# Minibinder variants against a Pontibacter STAS/SEC14 domain-containing protein

The target was a STAS/SEC14 domain-containing protein from Pontibacter.

Target sequence: MHLASQHNFQLQTVYEDEYLKVEIDEKQSFIYVEWYKHPSSDKFRQLFQKLAAITIDNKIEYWLSDARAIHYLEFSDQNWLLQTVAPLLKKSTLKKFARVTTKEGLALMDATRIYSGIEQQRDFEVKTKFELFISKEAALDWLYDGDYH

Starting binder sequence: SRRRRRLSPEELEILREALLLVARELFEVNPDEAYVFYFKDDDGEEVELTFPNYDALAERLNRVFDEVEEGNDDALDLVDFFFYYLTMPNLFV

Nothing here was measured; every structure and outcome is a computed prediction.

## 1. V22W

V22W was a predicted regression from the starting design, which remained the incumbent. Val22, in the binder's first helix, had rested against the target's Tyr72 and Leu108. With tryptophan the complex could not be modelled reliably, perhaps because an indole was too large for that space.

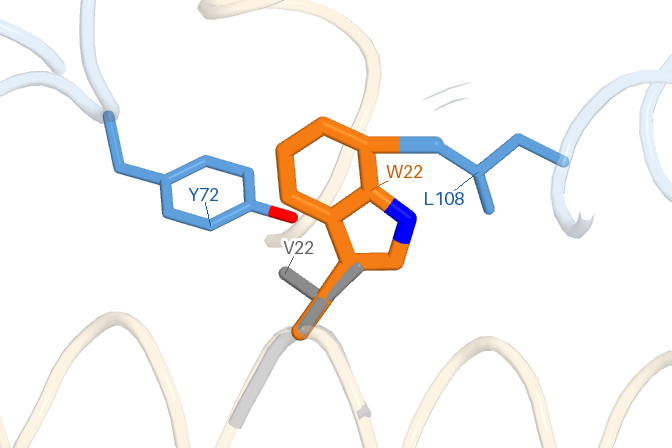
V22W beside the target's Tyr72 and Leu108, with the old side chain gray, the new one orange and target residues blue. Each close-up shows one of several predicted models, with close polar atoms joined by dashes; a bond that most other predictions lack is treated as absent in the text.

## 2. L15D

The L15D variant was predicted to lose affinity and was dropped. Leu15, also in helix 1, had covered the target's Ala111 and Ile114. No dependable binding mode emerged, but a carboxylate would plausibly be costly to bury against those nonpolar side chains.

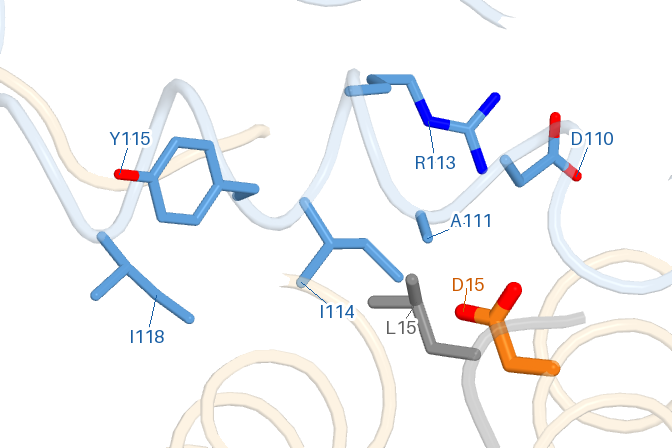
L15D with the target's Asp110, Ala111, Ile114 and Tyr115.

## 3. R5Y and M88N

For R5Y with M88N, predicted binding was lower, and the incumbent stayed. The backbone of Arg5, in the binder's N-terminal loop, had hydrogen-bonded to the target's Gln121, while Met88 in helix 3 had met the target's Phe130. The variant's placement was uncertain. Putting an amide beside that ring was a possible cause, although the mutations could not be separated.

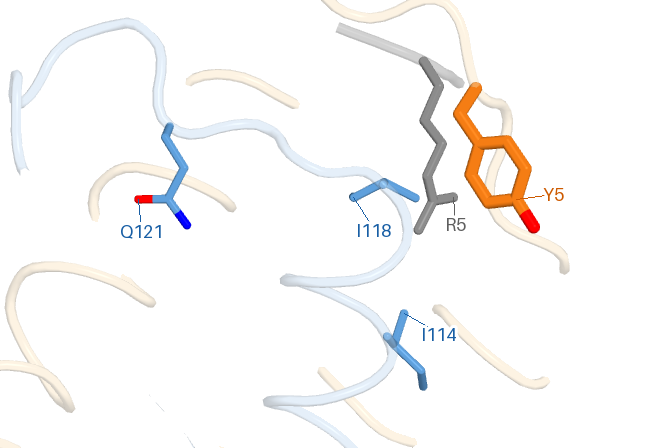
R5Y with the target's Ile114, Ile118 and Gln121.

## 4. D80G and F92M

D80G with F92M was a predicted improvement and became the incumbent. In helix 3, Asp80 had hydrogen-bonded to the target's Tyr115 and formed a salt bridge with its Arg122; glycine merely grazed Tyr115. Met92 kept the phenylalanine's contacts with the target's Val85 and Phe130 but exchanged Leu89 for Ala86, and the binder's Val93 reached the target's Phe48. The flexible methionine may have seated the C-terminus better, or the aspartate may have cost more to desolvate than its bonds repaid.

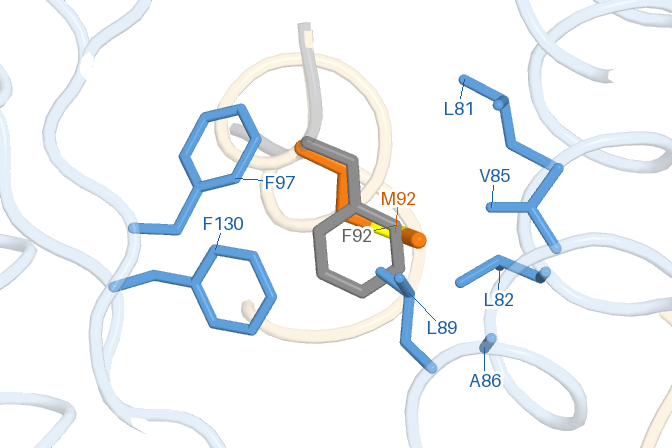
F92M among the target's Val85, Ala86, Leu89 and Phe130.

## 5. R2K and R4P

The R2K/R4P variant was expected to keep roughly the incumbent's affinity and was not adopted. Lys2 lost the arginine's faint touch on the target's Gln120, while Pro4 brushed its Arg122, where Arg4 had held no lasting contact. These loop positions seemed to contribute little.

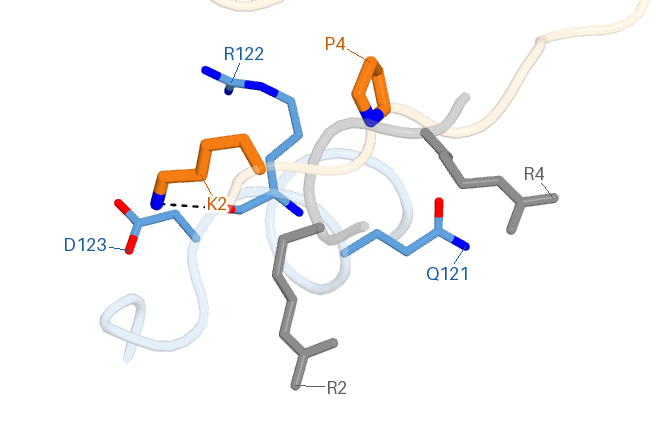
R2K and R4P, with the target's Gln121, Arg122 and Asp123.

## 6. I14R, L26K and F27S

For I14R, L26K and F27S together, modelled binding was lower, so none was kept. Along helix 1, Arg14 formed a salt bridge with the target's Asp110 but gave up the isoleucine's contact with Ala111. Lys26 stayed against the target's Tyr72 and Phe75 and hydrogen-bonded to Gln78. Ser27 no longer reached Phe75, and the binder's Asn30 also lost its hold there. The new polar bonds apparently did not make up for the lost packing.

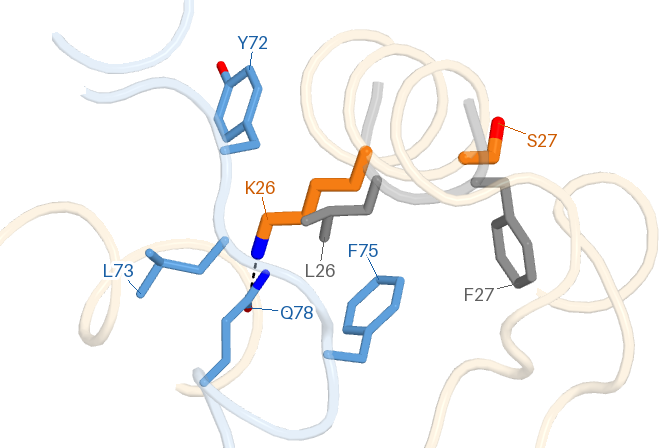
L26K and F27S near the target's Tyr72, Phe75 and Gln78.

## 7. R5H

R5H brought essentially no predicted change, and the incumbent stood. Arg5 had been lying against the target's Ile118 and hydrogen-bonding to the Gly117 backbone, whereas histidine made no persistent contact. Those interactions therefore looked dispensable.

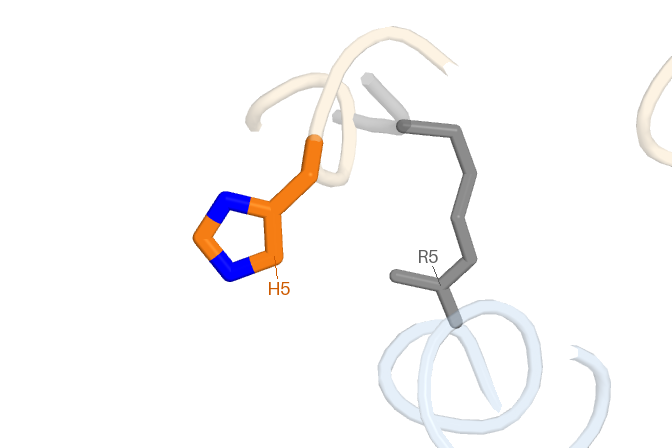
R5H, with the old binder laid onto the new pose and no target residue close enough to draw.

## 8. L26E

The L26E variant was predicted to hold about the same affinity and was not carried forward. Like leucine, glutamate lay against the target's Tyr72 and Phe75, and it hydrogen-bonded to Gln78, while the binder's Asn90 lost its own bond to that glutamine. Position 26 could thus take a charge, probably because the side chain's methylenes still covered the rings.

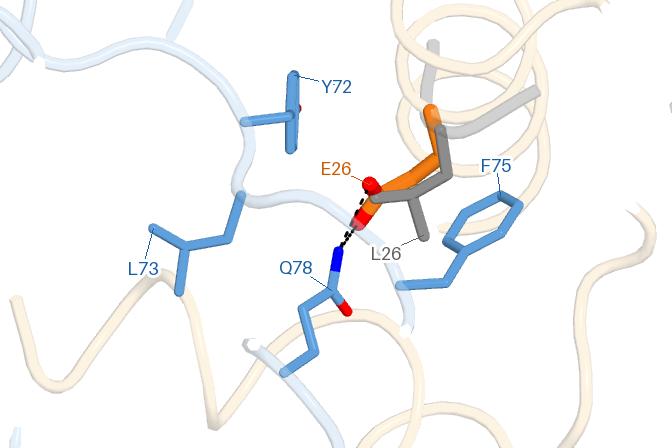
L26E with the target's Tyr72, Phe75 and Gln78.

## 9. L26Y and F27V

For L26Y with F27V, predicted binding was much lower, and both were discarded. Tyr26 kept the target's Tyr72 and Phe75 but met Glu74 instead of Gln78. Val27 fell short of Phe75, Asn30 again let go of it, and the binder's Glu33 came near the like-charged Glu74. Both variants that shortened Phe27 had now disturbed this patch, suggesting that its ring mattered, though neither tested it alone.

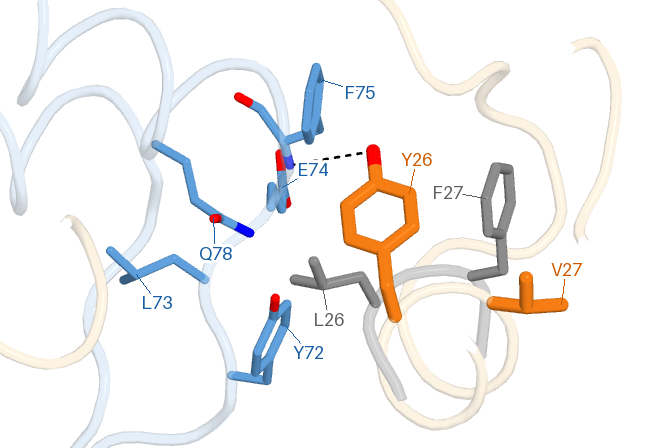
L26Y and F27V beside the target's Tyr72, Glu74, Phe75 and Gln78.

## 10. R3E and P89R

R3E with P89R was a computed step back, leaving the incumbent in place. Binder position 3 had no stable contact with either side chain. Pro89, in helix 3, had nestled against the target's Gln78, Leu81 and Leu82; arginine retained only Leu82, and the binder's Asn90 lost its backbone hydrogen bond to the target's Arg99. A long, charged residue in this compact site seemed the likelier culprit.

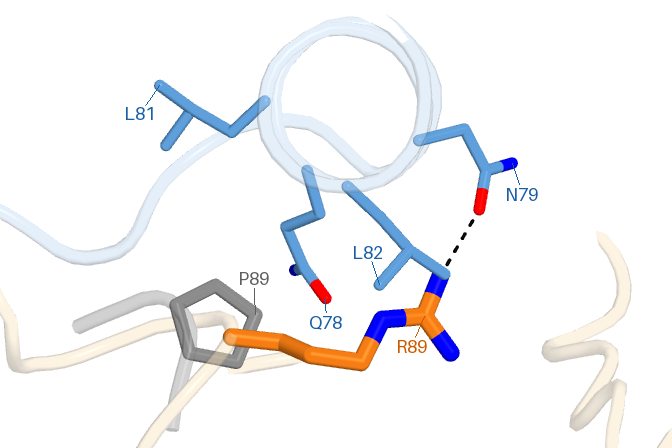
P89R with the target's Gln78, Leu81 and Leu82.

## 11. L15G, Y35F and Y85M

The L15G/Y35F/Y85M variant was predicted to lose affinity and was set aside. Gly15 left the target's Ala111 and scarcely reached Ile114. In the binder's first strand, Phe35 kept the target's Phe75 but lacked the hydroxyl that had bonded to Gln78. Met85, in helix 3, kept the target's Leu82 but not Phe124. Each mutation removed something, so no single one could be blamed.

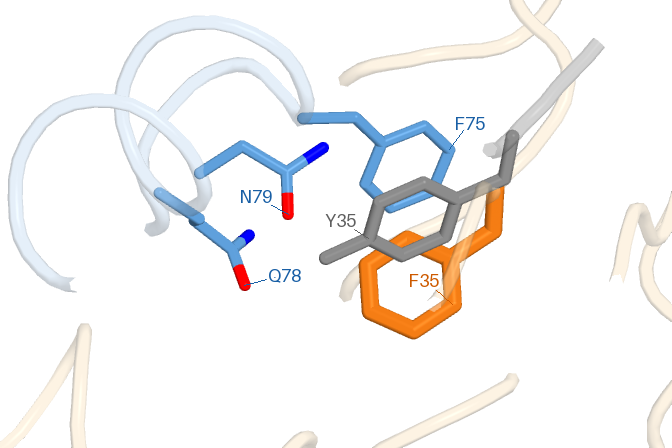
Y35F with the target's Phe75, Gln78 and Asn79.

## 12. Y35H and Y38P

For Y35H with Y38P, computed binding fell sharply, and the incumbent was retained. His35 touched the target's Phe75 without the tyrosine's bond to Gln78. Pro38 met Phe75, whereas Tyr38 had lain against the target's Asn79, and the binder's Leu26 and Phe27 both came off Phe75. Proline, having no backbone NH, may have distorted the strand and shifted the whole patch.

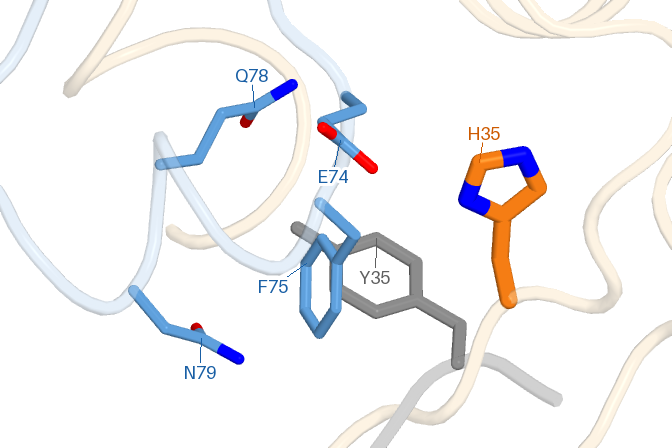
Y35H near the target's Glu74, Phe75, Gln78 and Asn79.

## 13. A18L and L86E

A18L with L86E was a large predicted regression and was rejected. Ala18 in helix 1 had lightly touched the target's Leu108 and Ala111, and Leu86 in helix 3 had just reached its Gln78. The variant could not be placed with confidence, and such slight contacts did not explain the loss. Crowding at 18 or a fold-destabilizing charge at 86 were possibilities.

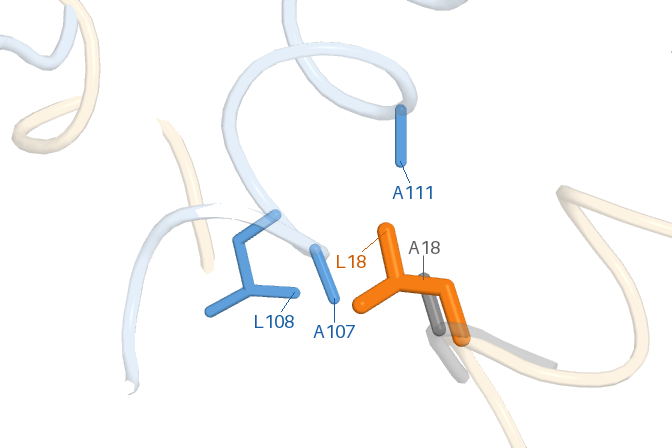
A18L near the target's Ala107, Leu108 and Ala111, with the variant laid onto the earlier design's pose.

## 14. R2K, E11Y and Y35P

The R2K/E11Y/Y35P variant was expected to bind more weakly and was not kept. Lys2 again had no lasting contact. In helix 1, Tyr11 only skimmed the target's Ile114, against which Glu11 had rested, and the binder's Ile14 lost the target's Asp110 and Ala111. Pro35 still met the target's Phe75, but, as with every replacement of Tyr35, the Gln78 hydrogen bond disappeared, which may have contributed.

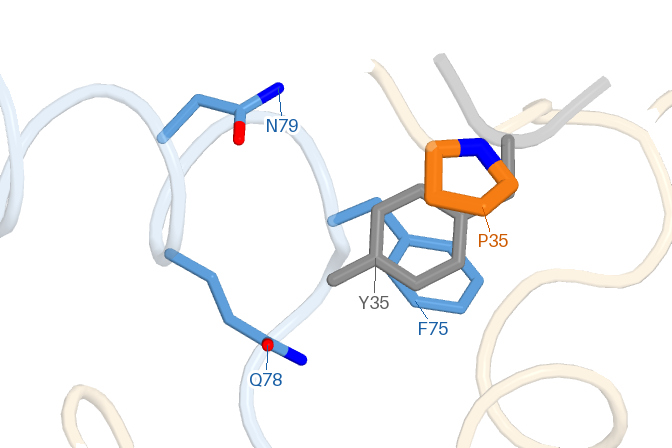
Y35P with the target's Phe75, Gln78 and Asn79.

## 15. L15Y and P89S

For L15Y with P89S, predicted binding was far lower, so the incumbent stayed. Tyr15 kept the target's Ile114 but traded Ala111 for Ile118, and the binder's Leu7, Glu11 and Ile14 each lost contact with part of that target helix, as though the ring had wedged them away. Ser89 hydrogen-bonded to the target's Gln78 but, like arginine before it, gave up Leu81. Either mutation could have been responsible.

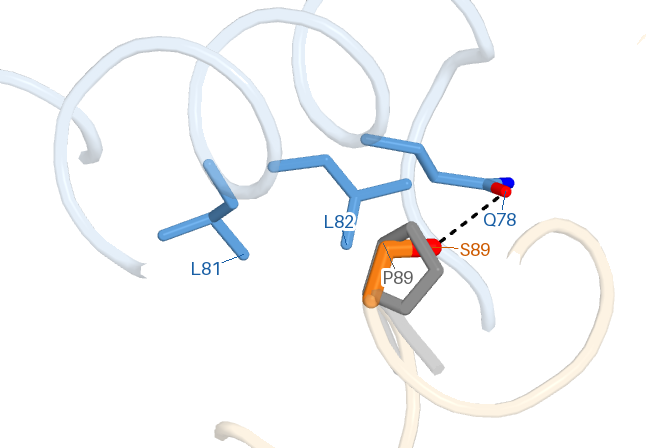
P89S with the target's Gln78, Leu81 and Leu82.

## 16. E25F and Y84N

E25F with Y84N marked a steep predicted decline, and neither was retained. Phe25 lay against the target's Tyr72, as glutamate had. In helix 3, Asn84 kept the target's Phe124 but lost the tyrosine's contact with Leu82. The binder's Leu26 and Asn90 also disengaged from the target's Gln78, and Val93 from Phe48. Removing the ring at 84 may have loosened helix 3, although E25F could not be excluded.

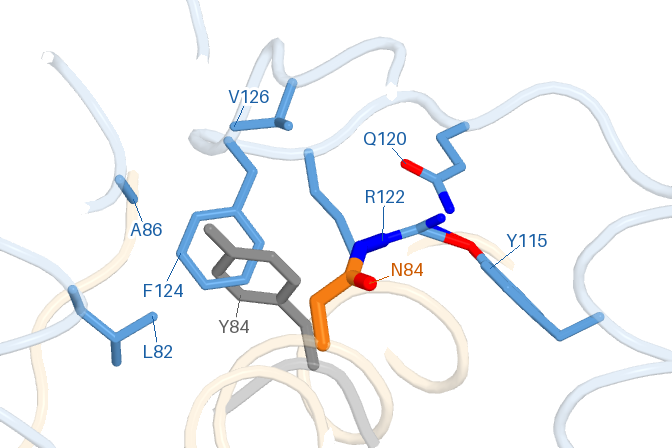
Y84N among the target's Leu82, Tyr115, Arg122 and Phe124.

## 17. G80M

The G80M variant was predicted to gain affinity and became the incumbent. Where glycine had hardly reached the target's Tyr115, methionine extended across Tyr115, Ile118 and Glu119. It probably filled vacant space without the desolvation cost of the original aspartate, and methionine also suits a helix better than glycine.

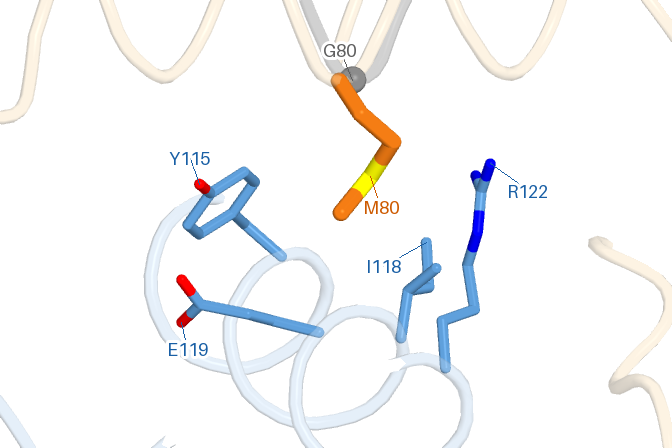
G80M with the target's Tyr115, Ile118, Glu119 and Arg122.

## 18. Y85N, L91V and V93T

For Y85N, L91V and V93T together, predicted binding was higher, and all were kept. Asn85 preserved the contact with the target's Leu82. Leu91 had touched the target's Leu132, and valine added Thr112 and Phe130. At the binder's C-terminus, Thr93 kept the valine's packing with the target's Phe44, Phe48 and Ile70 and its backbone bond to Ser65, while adding hydrogen bonds to Trp35 and Arg99. The binder's Asn90 lost its bonds to the target's Leu73 and Gln78. Threonine, valine-shaped but bearing a hydroxyl, plausibly suited this mixed pocket, though no mutation was isolated.

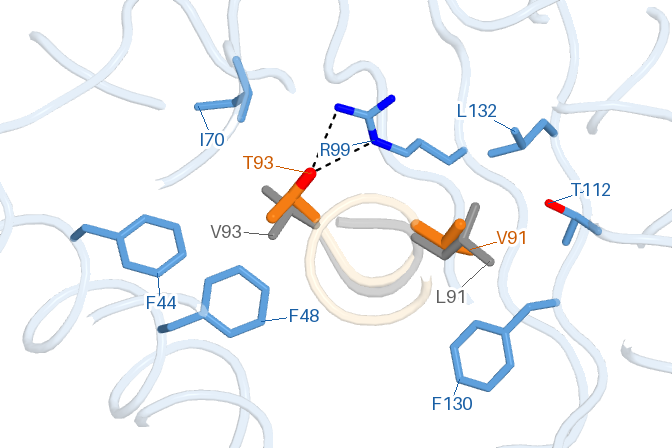
V93T and L91V with the target's Phe44, Phe48, Ile70, Arg99, Thr112, Phe130 and Leu132.

## What the predictions favored

Variant 18 was the best overall, with a confidently modelled interface and a large predicted gain over the start, from which it differed by D80M, Y85N, L91V, F92M and V93T.

Final binder sequence: SRRRRRLSPEELEILREALLLVARELFEVNPDEAYVFYFKDDDGEEVELTFPNYDALAERLNRVFDEVEEGNDDALDLVMFFFYNLTMPNVMT

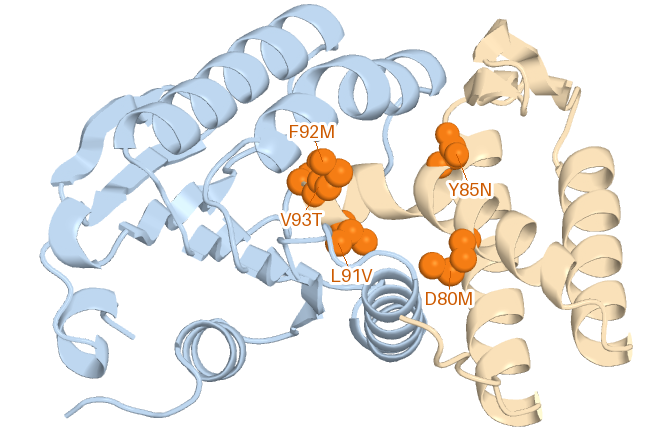
The final complex, with the target pale blue, the binder pale orange and side chains that differ from the start as orange spheres.

The predictions favored close, mostly nonpolar packing from the binder's third helix and C-terminus. Methionine at 80, against the target's Tyr115 and Ile118, was the one gain isolated. The best design also placed Phe83 against the target's Ala111, Thr112 and Tyr115, Tyr84 and compact Pro89 against its Leu82, and Met88, Val91 and Met92 around its Phe130. A small terminal residue, Thr93, combined packing with hydrogen bonding near the target's Phe44 and Arg99.

Helix 1 appeared to need modest aliphatic side chains at 14, 15 and 22, facing the target's Leu108, Ala111 and Ile114. The target's Phe75 and Gln78 seemed best served by Phe27, the hydroxyl of Tyr35 and a proline-free first strand, although that evidence came from combined mutations. Binder positions 2, 4 and 5 tolerated change, and 26 accepted glutamate.

The predictions argued directly against tryptophan at 22 and aspartate at 15. More tentatively, they disfavored enlarging Ala18, shrinking Phe27 or Tyr84, replacing Pro89, and giving up nonpolar contact for a new salt bridge or hydrogen bond.